# Mutating an antibody against the cold shock-like protein CspD

The binder covered a face of CspD, a cold shock-like protein from Gammaproteobacteria, where aromatic side chains lie across β-strands bordered by lysine-bearing loops. It was an antibody Fv, with heavy (HC) and light (LC) variable domains numbered sequentially along each chain. Binding was judged from predicted structures, so structures and outcomes alike were computed, not measured.

Target sequence: MATGTVKWFNNAKGYGFILPDEGIDDLFAHYSTISMDGYKTLKAGQPVSFEVEPGDKGLHAVNITVTEEAMA

Starting binder: VH: EVQLVESGGGLVQPGGSLRLSCAASGFTSGFATIHWVRQAPGKGLEWLGEIQTEFGDTDYADSVKGRFTISADTSKNTAYLQMNSLRAEDTAVYYCARAIMSSSLKLEVYWGQGTLVTVSS VL: DIQMTQSPSSLSASVGDRVTITCRASQDVSDWLAWYQQKPGKAPKLLIYSASSLESGVPSRFSGSGSGTDFTLTISSLQPEDFATYYCQQYLYTPDTFGQGTKVEIK

Each variant was built on and compared with the reference, the best design up to that point. Binder residues are marked HC or LC; unmarked residues belong to the target.

## 1. HC F31A + LC L92I

HC F31 rested against target K13, G14 and Y31, and LC L92 against W8 and F17. Predicted affinity following these mutations turned out lower. HC A31 touched only Y31, LC I92 touched only W8, and LC D31 lost contact with K57. Reduced nonpolar contact at either mutated site could explain the decline.

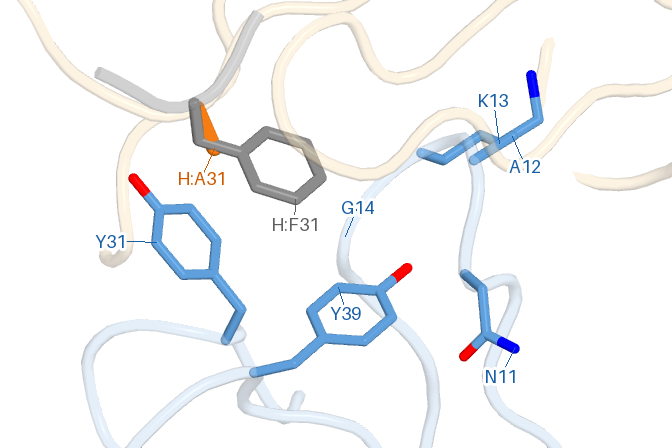
HC F31A near target K13, G14 and Y31, with the old side chain gray, the new one orange and target residues blue. Each close-up shows one of several predicted models, with close polar atoms joined by dashes; the text follows the consensus of the predictions, so the two can differ.

## 2. HC M101Y + LC W32Q

HC M101 lay against target Y15 and hydrogen-bonded to H30 through its backbone, while LC W32 covered Y15, F17 and F28. Modelled binding was, tentatively, reduced. The binder shifted pose, with HC Y101 meeting W8 and LC Q32 making no consistent contact. Glutamine probably could not replace a broad ring on this aromatic patch, although the bulkier tyrosine may also have interfered.

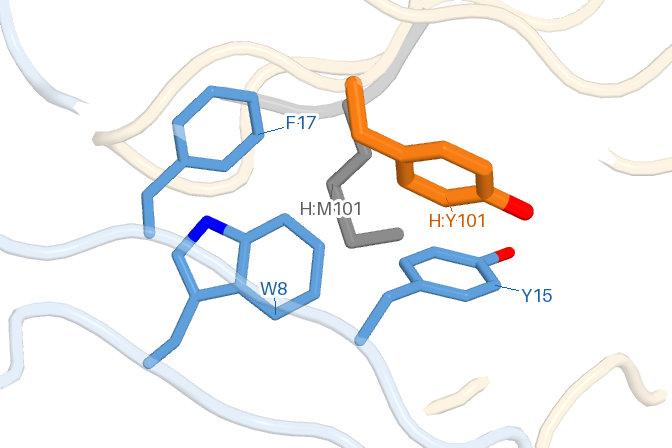
HC M101Y with target W8, Y15 and F17, the old binder overlaid on the new pose.

## 3. HC D57T + LC Y91Q

HC D57 contacted target N11, A12 and Y39, hydrogen-bonding to the last, and LC Y91 made a backbone hydrogen bond to Y15. Computed binding strength seemed far lower than for the reference. No reliable pose emerged, so the loss could not be traced to particular contacts.

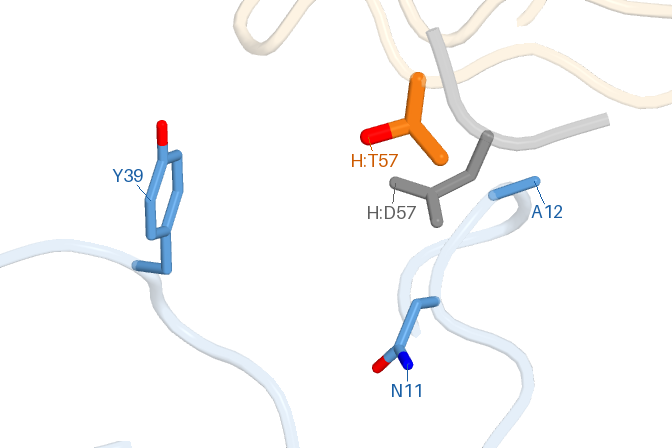
HC D57T with target N11, A12 and Y39.

## 4. HC F31P + HC M101I

HC F31 spanned target K13, G14 and Y31, and HC M101 engaged Y15 and H30. All told, the variant was predicted to bind more weakly. HC I101 preserved methionine's contacts, but HC P31 reached only Y31. The echo of variant 1 suggested that the phenyl ring's reach mattered, though neither variant isolated it.

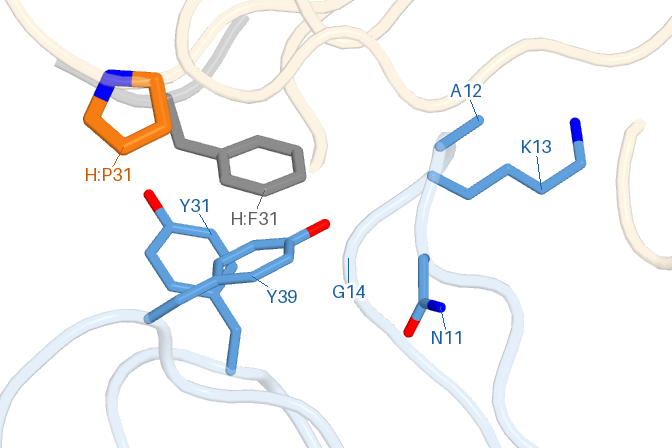
HC F31P with target K13, G14 and Y31.

## 5. LC S50G

LC S50 formed a backbone hydrogen bond with target K57. This mutation probably left predicted binding about as tight as before. Glycine kept the bond, although LC D31 lost its contact with K57. The serine side chain apparently contributed little.

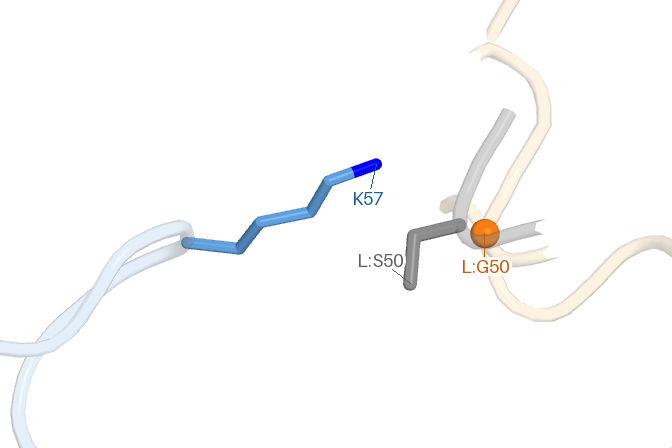
LC S50G beside target K57.

## 6. LC Y91H + LC D96T

LC Y91 had its backbone bond to target Y15, and LC D96 formed a salt bridge with K13. Predicted affinity turned out far lower. The model found no dependable pose. Threonine cannot supply a salt bridge, but replacing LC Y91, as in variant 3, was another possible cause.

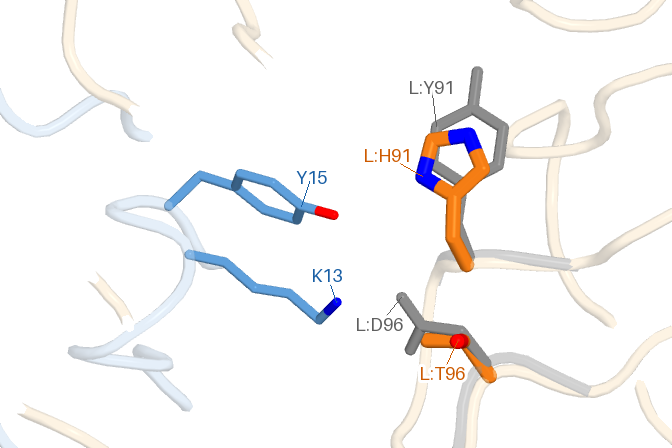
LC Y91H + LC D96T with target K13 and Y15, the variant overlaid on the earlier pose.

## 7. LC L92G

LC L92 nestled against target W8 and F17. Modelled binding after this mutation was, tentatively, reduced. Glycine only grazed W8 and Y15. This single mutation supported a role for leucine, most likely in burying the aromatic rings, though glycine may also have loosened the loop.

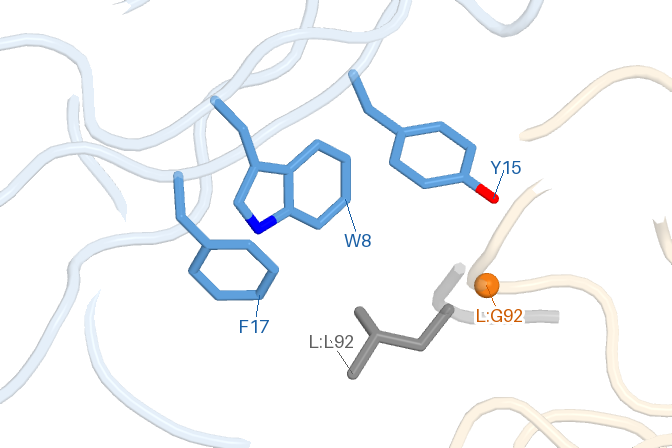
LC L92G with target W8, Y15 and F17.

## 8. HC Q52V + HC D57I

HC Q52 touched target A12, and HC D57 lay against N11, A12 and Y39. Computed binding strength seemed far below that of the reference. In an altered pose, HC V52 had no stable partner and HC I57 met H30. Nonpolar, β-branched side chains may have suited this polar loop region poorly, and isoleucine could not reproduce the hydrogen bond to Y39.

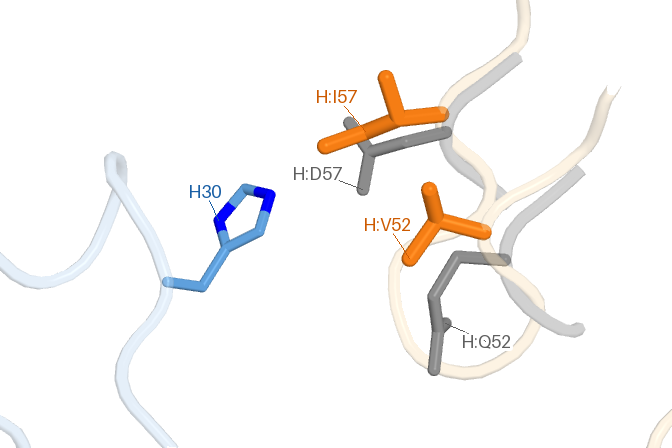
HC Q52V + HC D57I with target H30, the old binder overlaid on the new pose.

## 9. HC F55Y

HC F55 leaned on target Y39. All told, the variant was predicted to bind more strongly, and it became the reference. Tyrosine kept the same contact without a new hydrogen bond, so the contacts did not explain the gain. Its hydroxyl may simply have suited a partly exposed site.

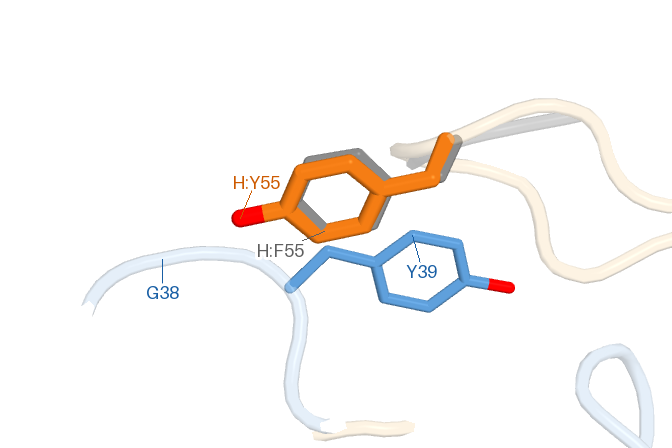
HC F55Y with target G38 and Y39.

## 10. HC S102E + LC S50Q

HC S102 only brushed target H30, and LC S50 had its backbone bond to K57. These mutations probably tightened predicted binding, and both were carried forward. HC E102 remained marginal to the interface, while LC Q50 kept the bond and also lay against K57. The longer glutamine may have helped, but that added contact did not appear consistently, and neither mutation was tested alone.

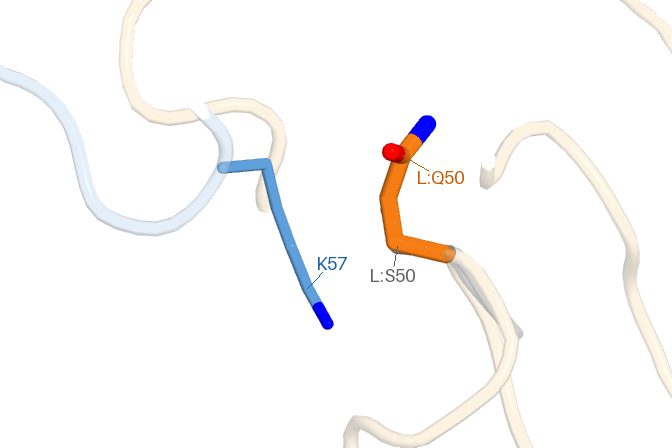
LC S50Q beside target K57.

## 11. HC E50V + HC S103E

HC E50 touched target A12 and formed a salt bridge with K13, while HC S103 touched H30 and made a backbone hydrogen bond to H60. Predicted affinity turned out higher, and the pair joined the reference.

HC V50 retained only the A12 contact. HC E103 kept serine's interactions, reached T33 and added a side-chain hydrogen bond to H60. Elsewhere, HC Q52 met Y39, HC D57 hydrogen-bonded to N11, and LC Y91 gained a backbone bond to K13. These gains may have outweighed the lost salt bridge, particularly since LC D96 still paired with K13.

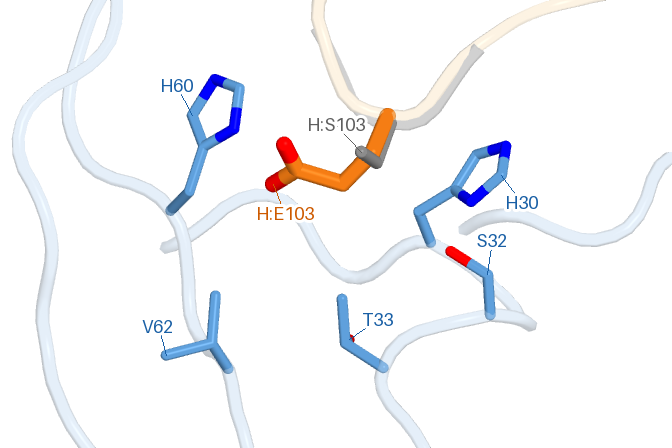
HC S103E with target H30, T33 and H60.

## 12. LC L92T + LC Y93I

LC L92 covered target W8 and F17, and LC Y93 also rested on W8. Modelled binding was, tentatively, much reduced. LC I93 still touched W8, but LC T92 left both rings and made a backbone bond to K13. Hydrogen bonds also shifted, with HC D57 losing N11 and the HC E103 backbone exchanging H60 for H30. As in variants 1 and 7, uncovering F17 plausibly contributed.

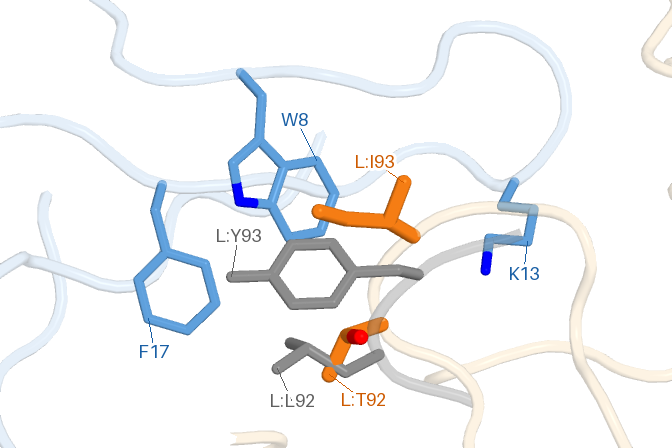
LC L92T + LC Y93I with target W8, K13 and F17.

## 13. LC S53F + LC Y91L

LC S53 scarcely reached target K57, and LC Y91 made backbone bonds to K13 and Y15. Computed binding strength seemed lower than for the reference. LC F53 gained contact with D56 and K57, and LC L91 kept its backbone bonds, so the contacts offered no clear explanation. The tyrosine ring may have supported the surrounding loops, or phenylalanine may have suited its charged neighbours poorly.

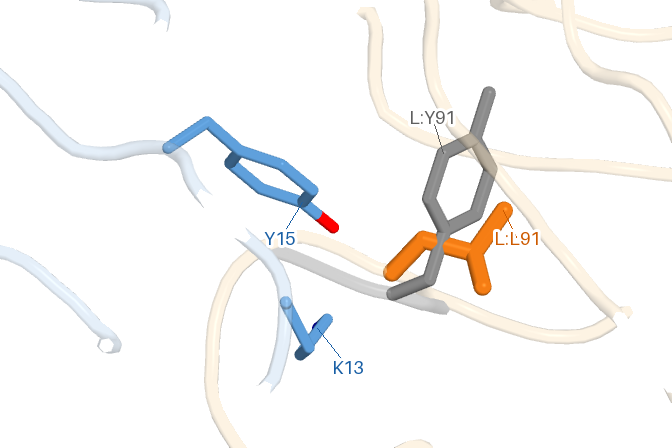
LC Y91L with target K13 and Y15.

## 14. HC Y55L + HC M101S

HC Y55 lay against target Y39, and HC M101 engaged Y15 and H30. All told, the variant was predicted to bind far more weakly. HC L55 lost Y39 and only skimmed T41, while HC S101 kept the backbone bond to H30 but lost Y15. HC T33 and HC V50 also parted from A12. New LC hydrogen bonds to N10 and Y15 apparently could not make up for these losses.

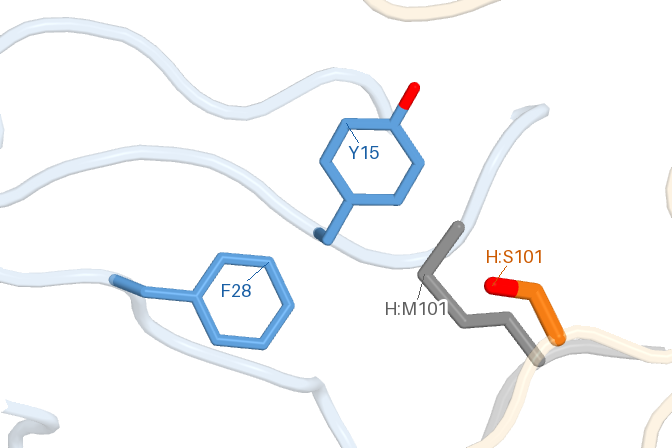
HC M101S with target Y15 and F28.

## 15. HC D57N + LC S52P

HC D57 hydrogen-bonded to target N11 and Y39, and LC S52 to K57. These mutations probably left predicted binding much weaker. HC N57 kept the bond to Y39 but lost that to N11, and LC P52 hardly touched K57. Contacts from HC T33 and HC V50 to A12, and from LC D31 to K57, also disappeared. Removing aspartate's charge, or exchanging a hydroxyl for rigid proline, may have unsettled these edges of the interface.

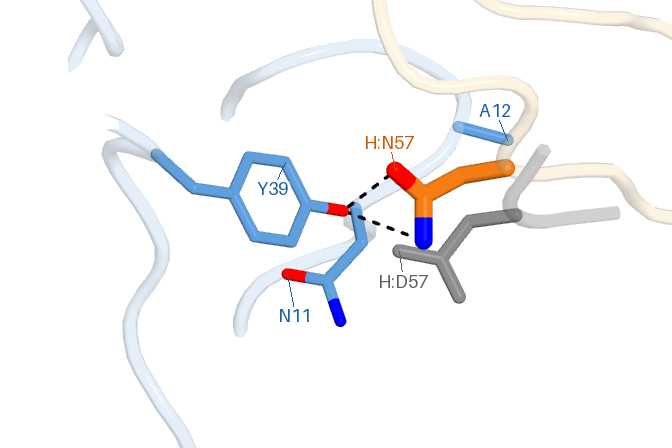
HC D57N with target N11, A12 and Y39.

## What the predictions favor for CspD

Variant 11 was the best overall, combining HC E50V + HC F55Y + HC S102E + HC S103E + LC S50Q. It had a confidently modelled interface and was predicted to bind far better than the starting design.

Final binder: VH: EVQLVESGGGLVQPGGSLRLSCAASGFTSGFATIHWVRQAPGKGLEWLGVIQTEYGDTDYADSVKGRFTISADTSKNTAYLQMNSLRAEDTAVYYCARAIMEESLKLEVYWGQGTLVTVSS VL: DIQMTQSPSSLSASVGDRVTITCRASQDVSDWLAWYQQKPGKAPKLLIYQASSLESGVPSRFSGSGSGTDFTLTISSLQPEDFATYYCQQYLYTPDTFGQGTKVEIK

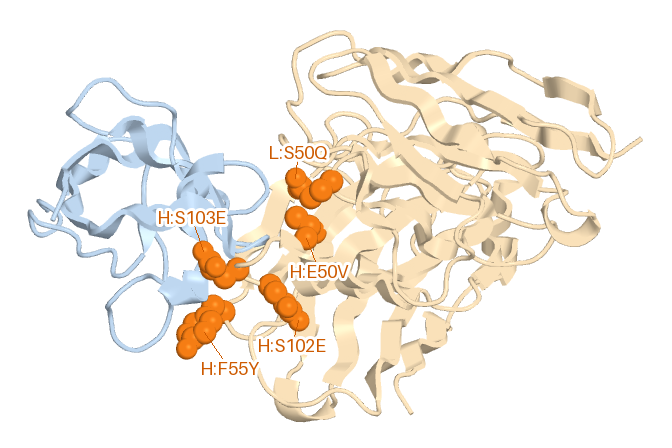
The final complex, with the target pale blue, the binder pale orange and side chains that differ from the start as orange spheres.

The predictions favored large nonpolar or aromatic side chains over target W8, Y15, F17 and F28, supplied by LC W32, LC L92, LC Y93, HC M101 and HC L105. They also favored aromatic rings at the edges, with HC F31 beside G14 and Y31, and HC Y55 against Y39.

Around this core, the preferred design placed acidic or polar partners: HC D57 at N11 and Y39, HC E103 at H60, LC D96 at K13, and LC D31 and LC S52 at K57. LC position 50, which bonded through its backbone, was more tolerant.

The changes to avoid were shrinking the side chains that cover the target's rings and replacing LC L92, HC D57 or LC Y91. Of these, only LC L92 was tested alone, so the other preferences remain inferences from paired mutations.